Minibinder replacements against an MPN domain-containing protein

The target is an MPN domain-containing protein from Candidatus Woesearchaeota.

Target sequence: MRITELRVCDRPRERLYAQGIASLSDAELLAILLQSGTKGQNAITLASRLLADFGLEGLHQADIDELRKVPGIGMAKASQLIAVFELTRRAQKPDNPSIQDAADVFTYCKPIIGHLRQEHLLALFLDVRNKVLGHEMIAKGTLDSCLAHPREIFRPAIQKSAKSVIIAHNHPSGDPTPSEEDQQLTRAIAKAGELIGIPLLDHIIIGETWERA

Starting binder sequence: QNAKEDYKRSRRKHLIKSAKKARRERRRAYRRYRRSGSPEDYKEYKFLENLVEDLIEFASELEELLQ

Computed backbone of the complex, before any changes:
């Protein structure tokens, strides 16, 4: 193309219309989302910088503050990127996924809490066929202990008519090895579930891999 | 068939029965703590105390939903 002054984001939209989505690079797709670059930088150059800094997987996992550190990415562009990637995560999840084993728990929970820099405790509420009725974020903390009260887990379980519950929490270090406190939490919640009639099926620690607590 | 109301009625009845069981366990846990003085026995007693309160509260909340 001899007309080098054409805005690169305008060309990706034209190619999408004329030739379909498969004709576009990752940078061109991002440029469509960004719509414009910054002063002195077109949208394709800005998209290429995002891909170089984060990679596609890293963009999918980035928080808003990390994205805003990139020159040309303010609140508006960062919010747009976060929203698009969140929508794609939601679209990829089955409506009522079935939980058959610990690996299914890991698959469900990793996108939700696996990237978080603080420990977060997540409860999954299951029906009689082990399909997820929903989940709830129970607690977050800055220490190695997750302080969860049976009330915070079992009140929503009762409200959702759950048959059973699973809990999971992340270790920001990536090391899924259970602590003594994690094991104490398992025993406490299992005891409460037994008395309430909504058993705790598992407690999964989310790191780079998973372990049972 | 109203499966959700049946669930709530059955759950409420179970919670009341379980609260009585938990009260007995709490009394036993308190006696163990008094004999041992151990921090572990005290934690078990306090856990059961809180659980009795929760079971009663959950039963009350279900009763309100069934009105």
């Amino acid at each position: 193309m001899r007309i080098t002054e054409l805005r690169v984001c305008d060309r990706p939209r034209e190619r999408l219309y004329a030739q379909g989505i498969a004709s576009l690079s990752d940078a061109e797709l991002l440029a469509i989302l960004l719509q414009s670059g910054t002063k002195g930088q077109n949208a394709i150059t800005l998209a290429s910088r995002l891909l170089a800094d984060f990679g596609l997987e890293g963009l999918h996992q980035a928080d808003i503050d990390e994205l805003r550190k990139v020159p040309g990415i303010g609140m508006a562009k960062a919010s747009q990127l976060i929203a698009v990637f969140e929508l794609t995560r939601r679209a990829q999840k089955p409506d009522n996924p079935s939980i058959q084993d610990a690996a299914d728990v890991f698959t469900y929970c990793k996108p939700i809490i696996g990237h978080l820099r603080q420990e977060h405790l997540l409860a999954l509420f299951l029906d009689v066929r082990n399909k997820v009725l929903g989940h709830e974020m129970i607690a977050k903390g800055t220490l190695d202990s997750c302080l969860a009260h049976p009330r915070e887990i079992f009140r929503p379980a009762i409200q959702k008519s759950a048959k059973s519950v699973i809990i999971a929490h992340n270790h920001p270090s990536g090391d899924p090895t259970p602590s003594e406190e994690d094991q104490q939490l398992t025993r406490a919640i299992a005891k409460a579930g037994e008395l309430i009639g909504i058993p705790l099926l598992d407690h999964i620690i989310i790191g780079e891999t998973w372990e049972r607590a | 068939q109203n499966a959700k109301e049946d669930y709530k009625r059955s759950r409420r009845k179970h919670l009341i029965k379980s609260a009585k069981k938990a009260r007995r366990e709490r009394r036993r846990a308190y006696r163990r703590y008094r004999r041992s003085g151990s921090p572990e026995d005290y934690k078990e007693y306090k856990f059961l105390e809180n659980l009795v309160e929760d079971l009663i509260e959950f039963a009350s909340e279900l009763e309100e939903l069934l009105q």

Every structure and outcome here is a computed prediction, and none is a laboratory measurement.

Design 1. The S60->A variant is predicted to bind about as well as the starting binder. Position 60, on binder helix 2, makes no lasting contact with the target as serine or alanine, so the hydroxyl appears dispensable. The starting binder remains the incumbent, the best design so far.

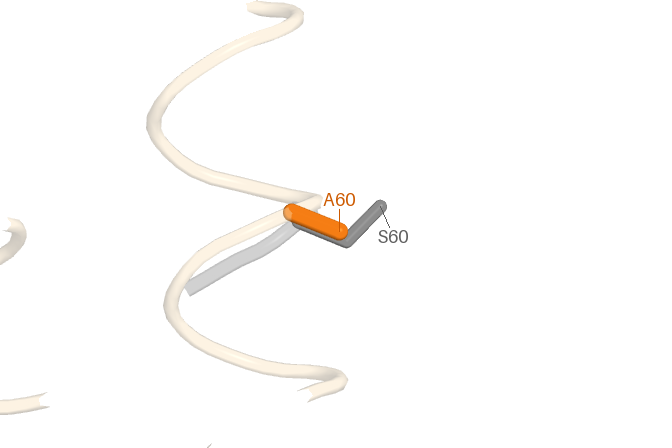
S60->A, with the old side chain gray and the new one orange; target residues, blue in close-ups, are too distant to appear here. In every panel, a dashed line is a polar contact in that particular model; the description keeps to bonds found in a majority of the models.

Design 2. K21->A + E57->D against the incumbent in predicted binding: a tie. On binder helix 1, K21 rests against target L195, a contact alanine loses. On helix 2, E57 forms salt bridges with target R151 and R155, while the shorter aspartate only grazes R151. These contacts seem to add little, and neither replacement is kept.

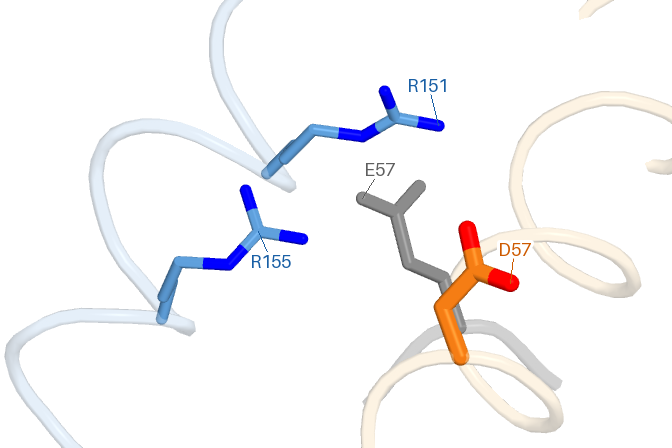
E57->D with target R151 and R155.

Design 3. Once S18->G is in the sequence, affinity is expected to be lower. S18, on binder helix 1, lies against target L195 and hydrogen-bonds to its backbone, whereas glycine hardly reaches it. Binder H14 also loses its hydrogen bond to that backbone, and E57 its salt bridge to target R155. New contacts with target I158 and R187 apparently fail to compensate, and the incumbent stands.

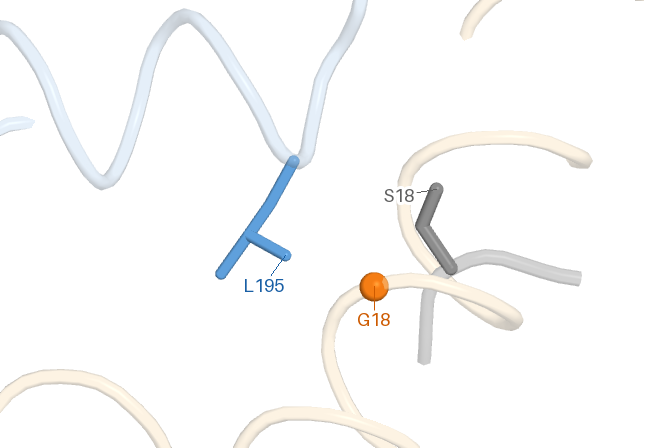
S18->G with target L195.

Design 4. The modelled effect of A3->P on target engagement is neutral. Neither residue holds a contact with the target. Proline usually disrupts a helix, but is plausibly tolerated this close to the start of binder helix 1. A3 stays.

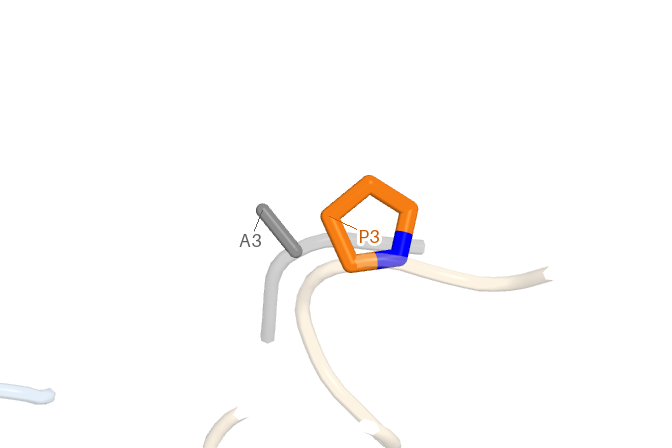
A3->P, with no target residue near enough to draw.

Design 5. The E57->Q variant is predicted to bind about as well as the incumbent. Glutamine keeps the length of glutamate without its charge, and the salt bridges to target R151 and R155 give way to a light touch on R155. As in design 2, these charge pairs look optional. The replacement is not kept.

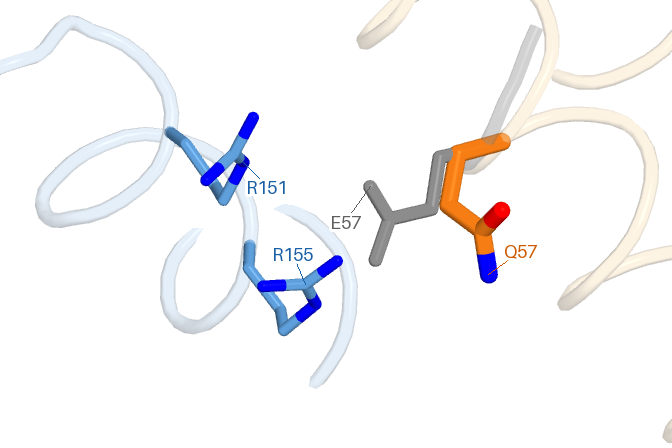
E57->Q with target R151 and R155.

Design 6. F47->A against the incumbent in predicted binding: a large advantage to the incumbent. The F47 ring, on binder helix 2, sits against target P150, A188 and K191, and alanine keeps none of these contacts. A methyl group probably leaves exposed the nonpolar surface that the ring covers. F47 stays.

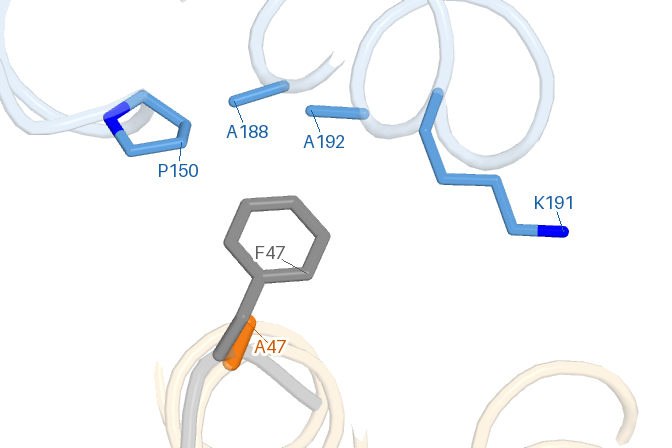
F47->A with target P150, A188, K191 and A192.

Design 7. With E25->R + L48->Y in the sequence, predicted affinity is higher. On binder helix 1, position 25 trades a salt bridge with target K191 for packing against target L195. On helix 2, Y48 brushes both of those residues, where L48 has no stable contact. Binder E44 now pairs with target K191, and F47 also reaches target A192. The larger side chains may cover this target helix more fully, though neither can be credited alone. This design becomes the incumbent.

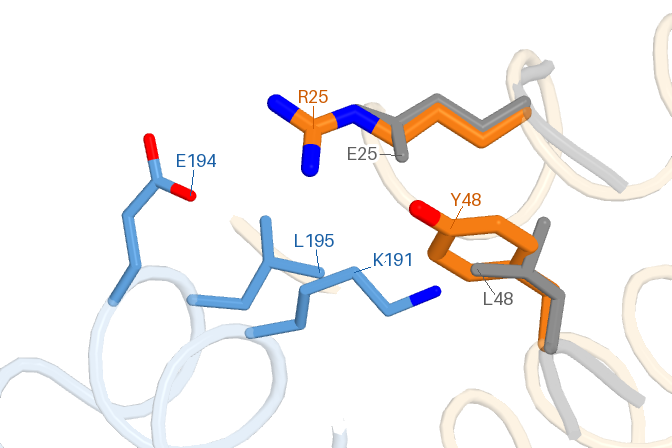
E25->R + L48->Y with target K191, E194 and L195.

Design 8. E61->K leaves computed target engagement comparable to the incumbent's. Reversing this charge on binder helix 2 removes a salt bridge with target R155, and lysine finds no regular partner. Binder L51 meanwhile gains contact with target I196. This salt bridge also appears expendable, but the replacement is not carried forward.

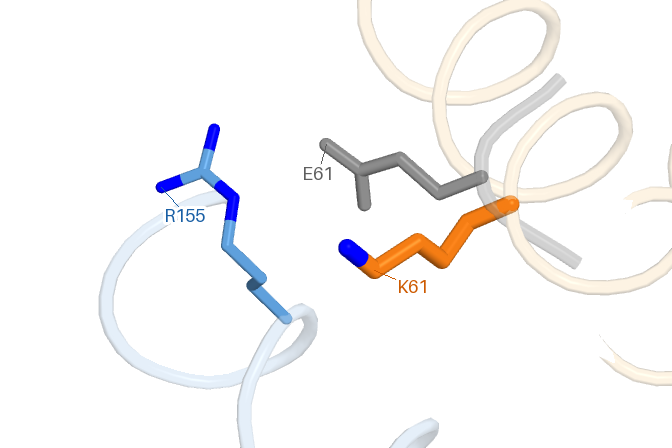
E61->K with target R155.

Design 9. The Y7->N + S18->I variant is predicted to bind far more weakly than the incumbent. Y7, on binder helix 1, lies against S161 in a target loop and hydrogen-bonds to the backbone of target A162; the shorter asparagine does neither. I18 still meets target L195 but lacks a hydroxyl for its backbone. Nearby, binder H14 moves its hydrogen bond from target L195 to I196, and binder L15 and K21 lose their packing on that pair, with L15 shifting to target I158. Either replacement could be responsible, and both are dropped.

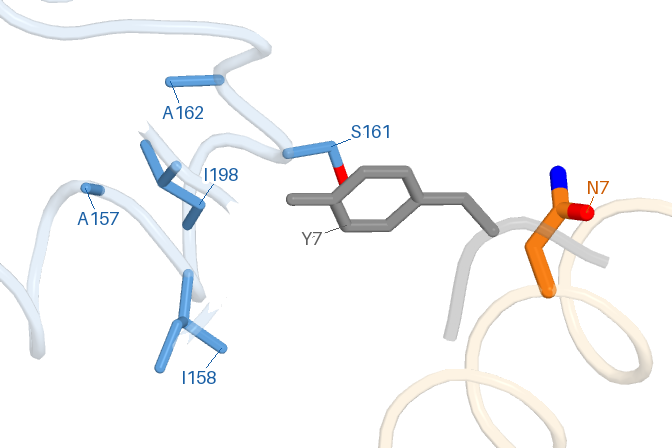
Y7->N with target A157, I158, S161, A162 and I198.

Design 10. F58->E against the incumbent in predicted binding: the incumbent leads by a wide margin. F58, on binder helix 2, nestles among target R151, F154, R155 and I158. The variant cannot be placed reliably on the target, so its contacts are unknown. Despite the arginines, this site probably needs a hydrophobic group, since burying a carboxylate means stripping away its water. F58 stays.

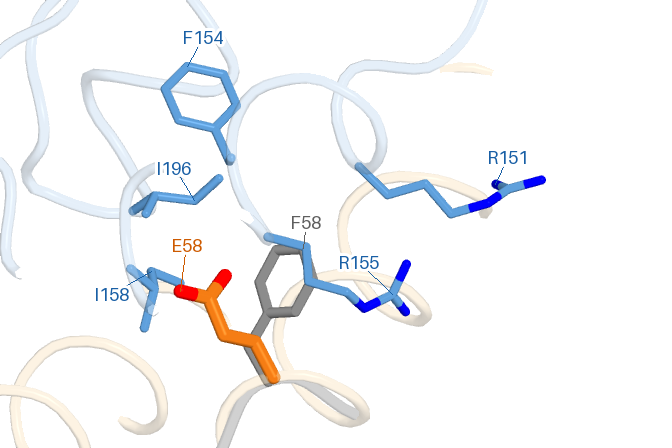
F58->E, laid onto the incumbent's pose, with target R151, F154, R155, I158 and I196.

Design 11. Once S18->G is added to the incumbent carrying R25 and Y48, affinity is predicted to be higher. As in design 3, binder positions 18 and 14 both lose their hydrogen bonds to the backbone of target L195. This time binder L55 gains packing on that leucine, while E44 releases target K191 and F47 leaves target A192. Removing the side chain may let L195 settle differently beside R25 and Y48, but the contacts do not clearly explain the reversal. This design becomes the incumbent.

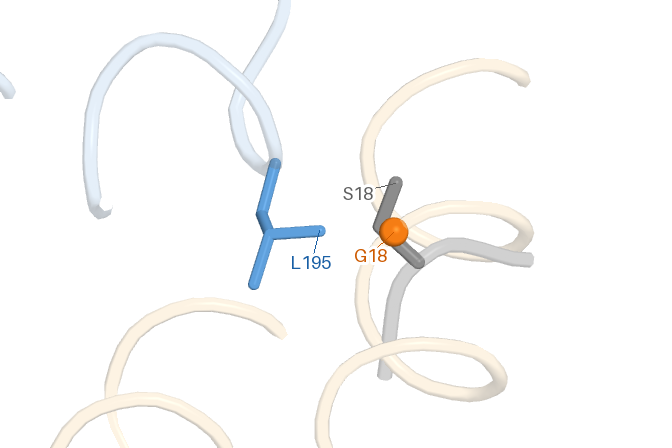
S18->G with target L195.

Design 12. H14->Q has little modelled effect on target engagement. In the incumbent, H14 on helix 1 only skims target L195 and I196. Glutamine does likewise and also grazes target G197, while binder R11 gains a hydrogen bond to the backbone of target A162. Either polar side chain seems adequate for so light a contact, and H14 stays.

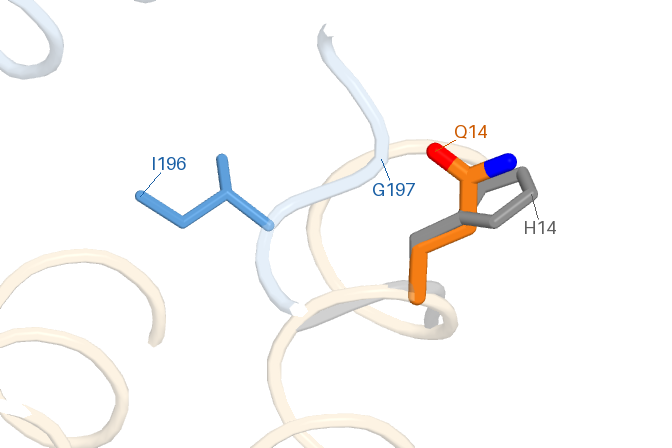
H14->Q with target I196 and G197.

Design 13. The G18->F + L62->F variant is predicted to bind much worse than the incumbent. F18 presses against target L195, I196 and G197, while F62, on binder helix 2, meets target I158 as leucine does. Contacts grow around target K191 and A192, but binder Y7 loses packing on target A162, and R11 loses its hydrogen bond to target I196 and its packing on I198. Added bulk may displace helix 1 from the target loops, though the two effects cannot be separated. Both replacements are dropped.

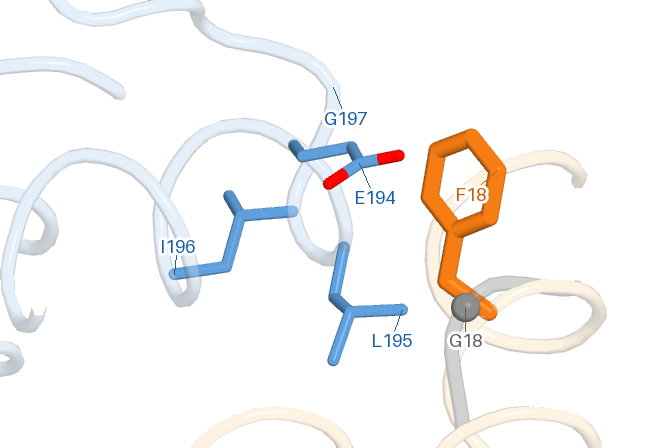
G18->F with target E194, L195, I196 and G197.

Design 14. N2->S against the incumbent in predicted binding: about even. Neither residue engages the target from the start of binder helix 1. The distant salt bridge between binder E44 and target K191 returns without evident benefit, and N2 stays.

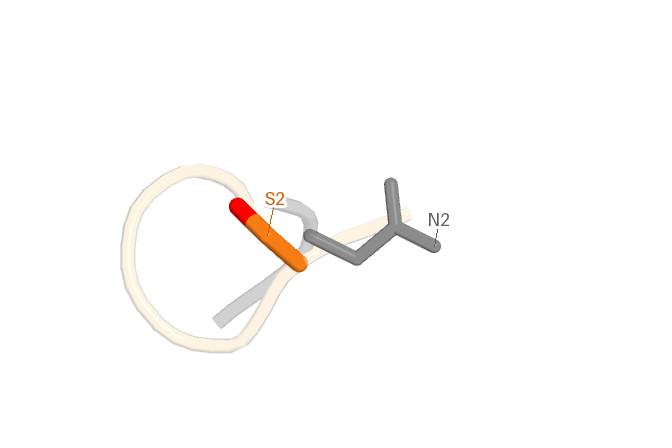
N2->S, with no target residue near enough to draw.

Design 15. With I56->L in the sequence, expected affinity is essentially unchanged. The replacement exchanges similar hydrophobic side chains on binder helix 2, and neither maintains contact with the target. The incumbent stands.

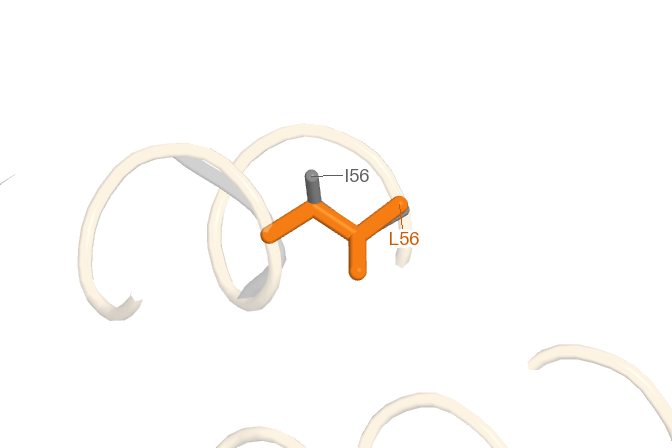
I56->L, with no target residue near enough to draw.

Design 16. L62->Y reduces predicted target engagement relative to the incumbent. Tyrosine still lies against target I158, but binder Y7 loses its packing on target S161 and A162 and its hydrogen bond to the A162 backbone. As design 13 also hints, a ring at position 62 may disturb the way helix 1 meets this loop. L62 stays.

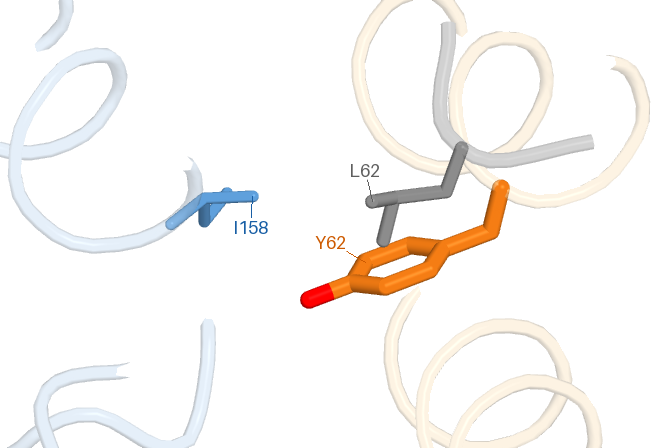
L62->Y with target I158.

Design 17. The K8->Y variant is predicted to bind about as well as the incumbent. K8, on binder helix 1, has no persistent target contact, and tyrosine only brushes target I158, Q159 and S161, probably burying too little surface to matter. It is not kept.

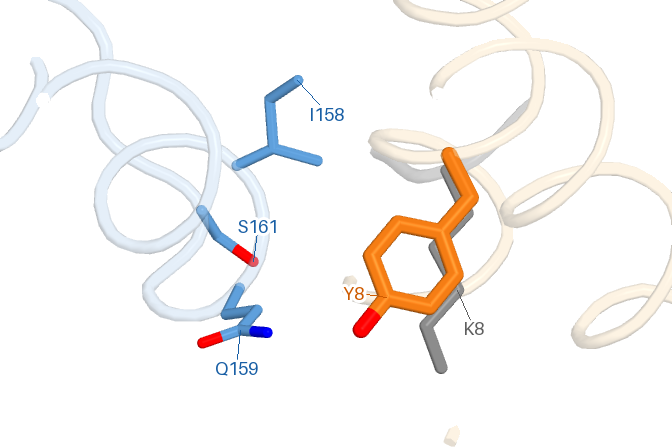
K8->Y with target I158, Q159 and S161.

The best design overall is design 11, which carries S18->G + E25->R + L48->Y. It is predicted to bind better than the starting binder, and its interface is modelled with confidence.

Final binder sequence: QNAKEDYKRSRRKHLIKGAKKARRRRRRAYRRYRRSGSPEDYKEYKFYENLVEDLIEFASELEELLQ

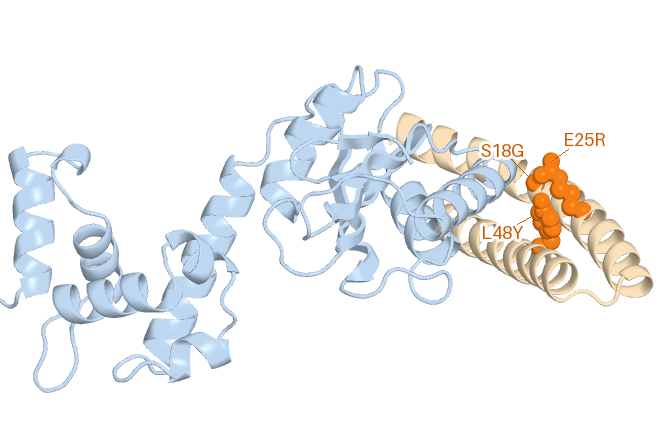
The final complex, with the target pale blue, the binder pale orange and the side chains that differ from the start as orange spheres.

The predictions favor a binder that covers the target's helical surface with hydrophobic side chains. The clearest cases are binder F47, against target P150, A188 and K191, and binder F58, against target R151, F154, R155 and I158. Alanine at the first or glutamate at the second sharply lowers predicted binding. Binder L15, L51 and L55 surround target L195 and I196, although no design tests them.

At the target loops, the favored arrangement keeps binder Y7 hydrogen-bonded to the backbone of target A162, and the long R11 side chain bonded to the backbones of target I196 and G197. Leucine suits binder position 62, where both designs with an aromatic ring fare worse. Binder R25 and Y48 are favored as a pair near target L195, and in the final model R25 also forms a salt bridge with target E194.

Binder position 18 appears to need a small residue: serine does better in the starting background, and glycine once R25 and Y48 are present. Isoleucine and phenylalanine there look best avoided, though each is tested only alongside another replacement. The salt bridges from binder E57 or E61 can be given up at little predicted cost, and the replacements tried away from the interface bring no predicted gain.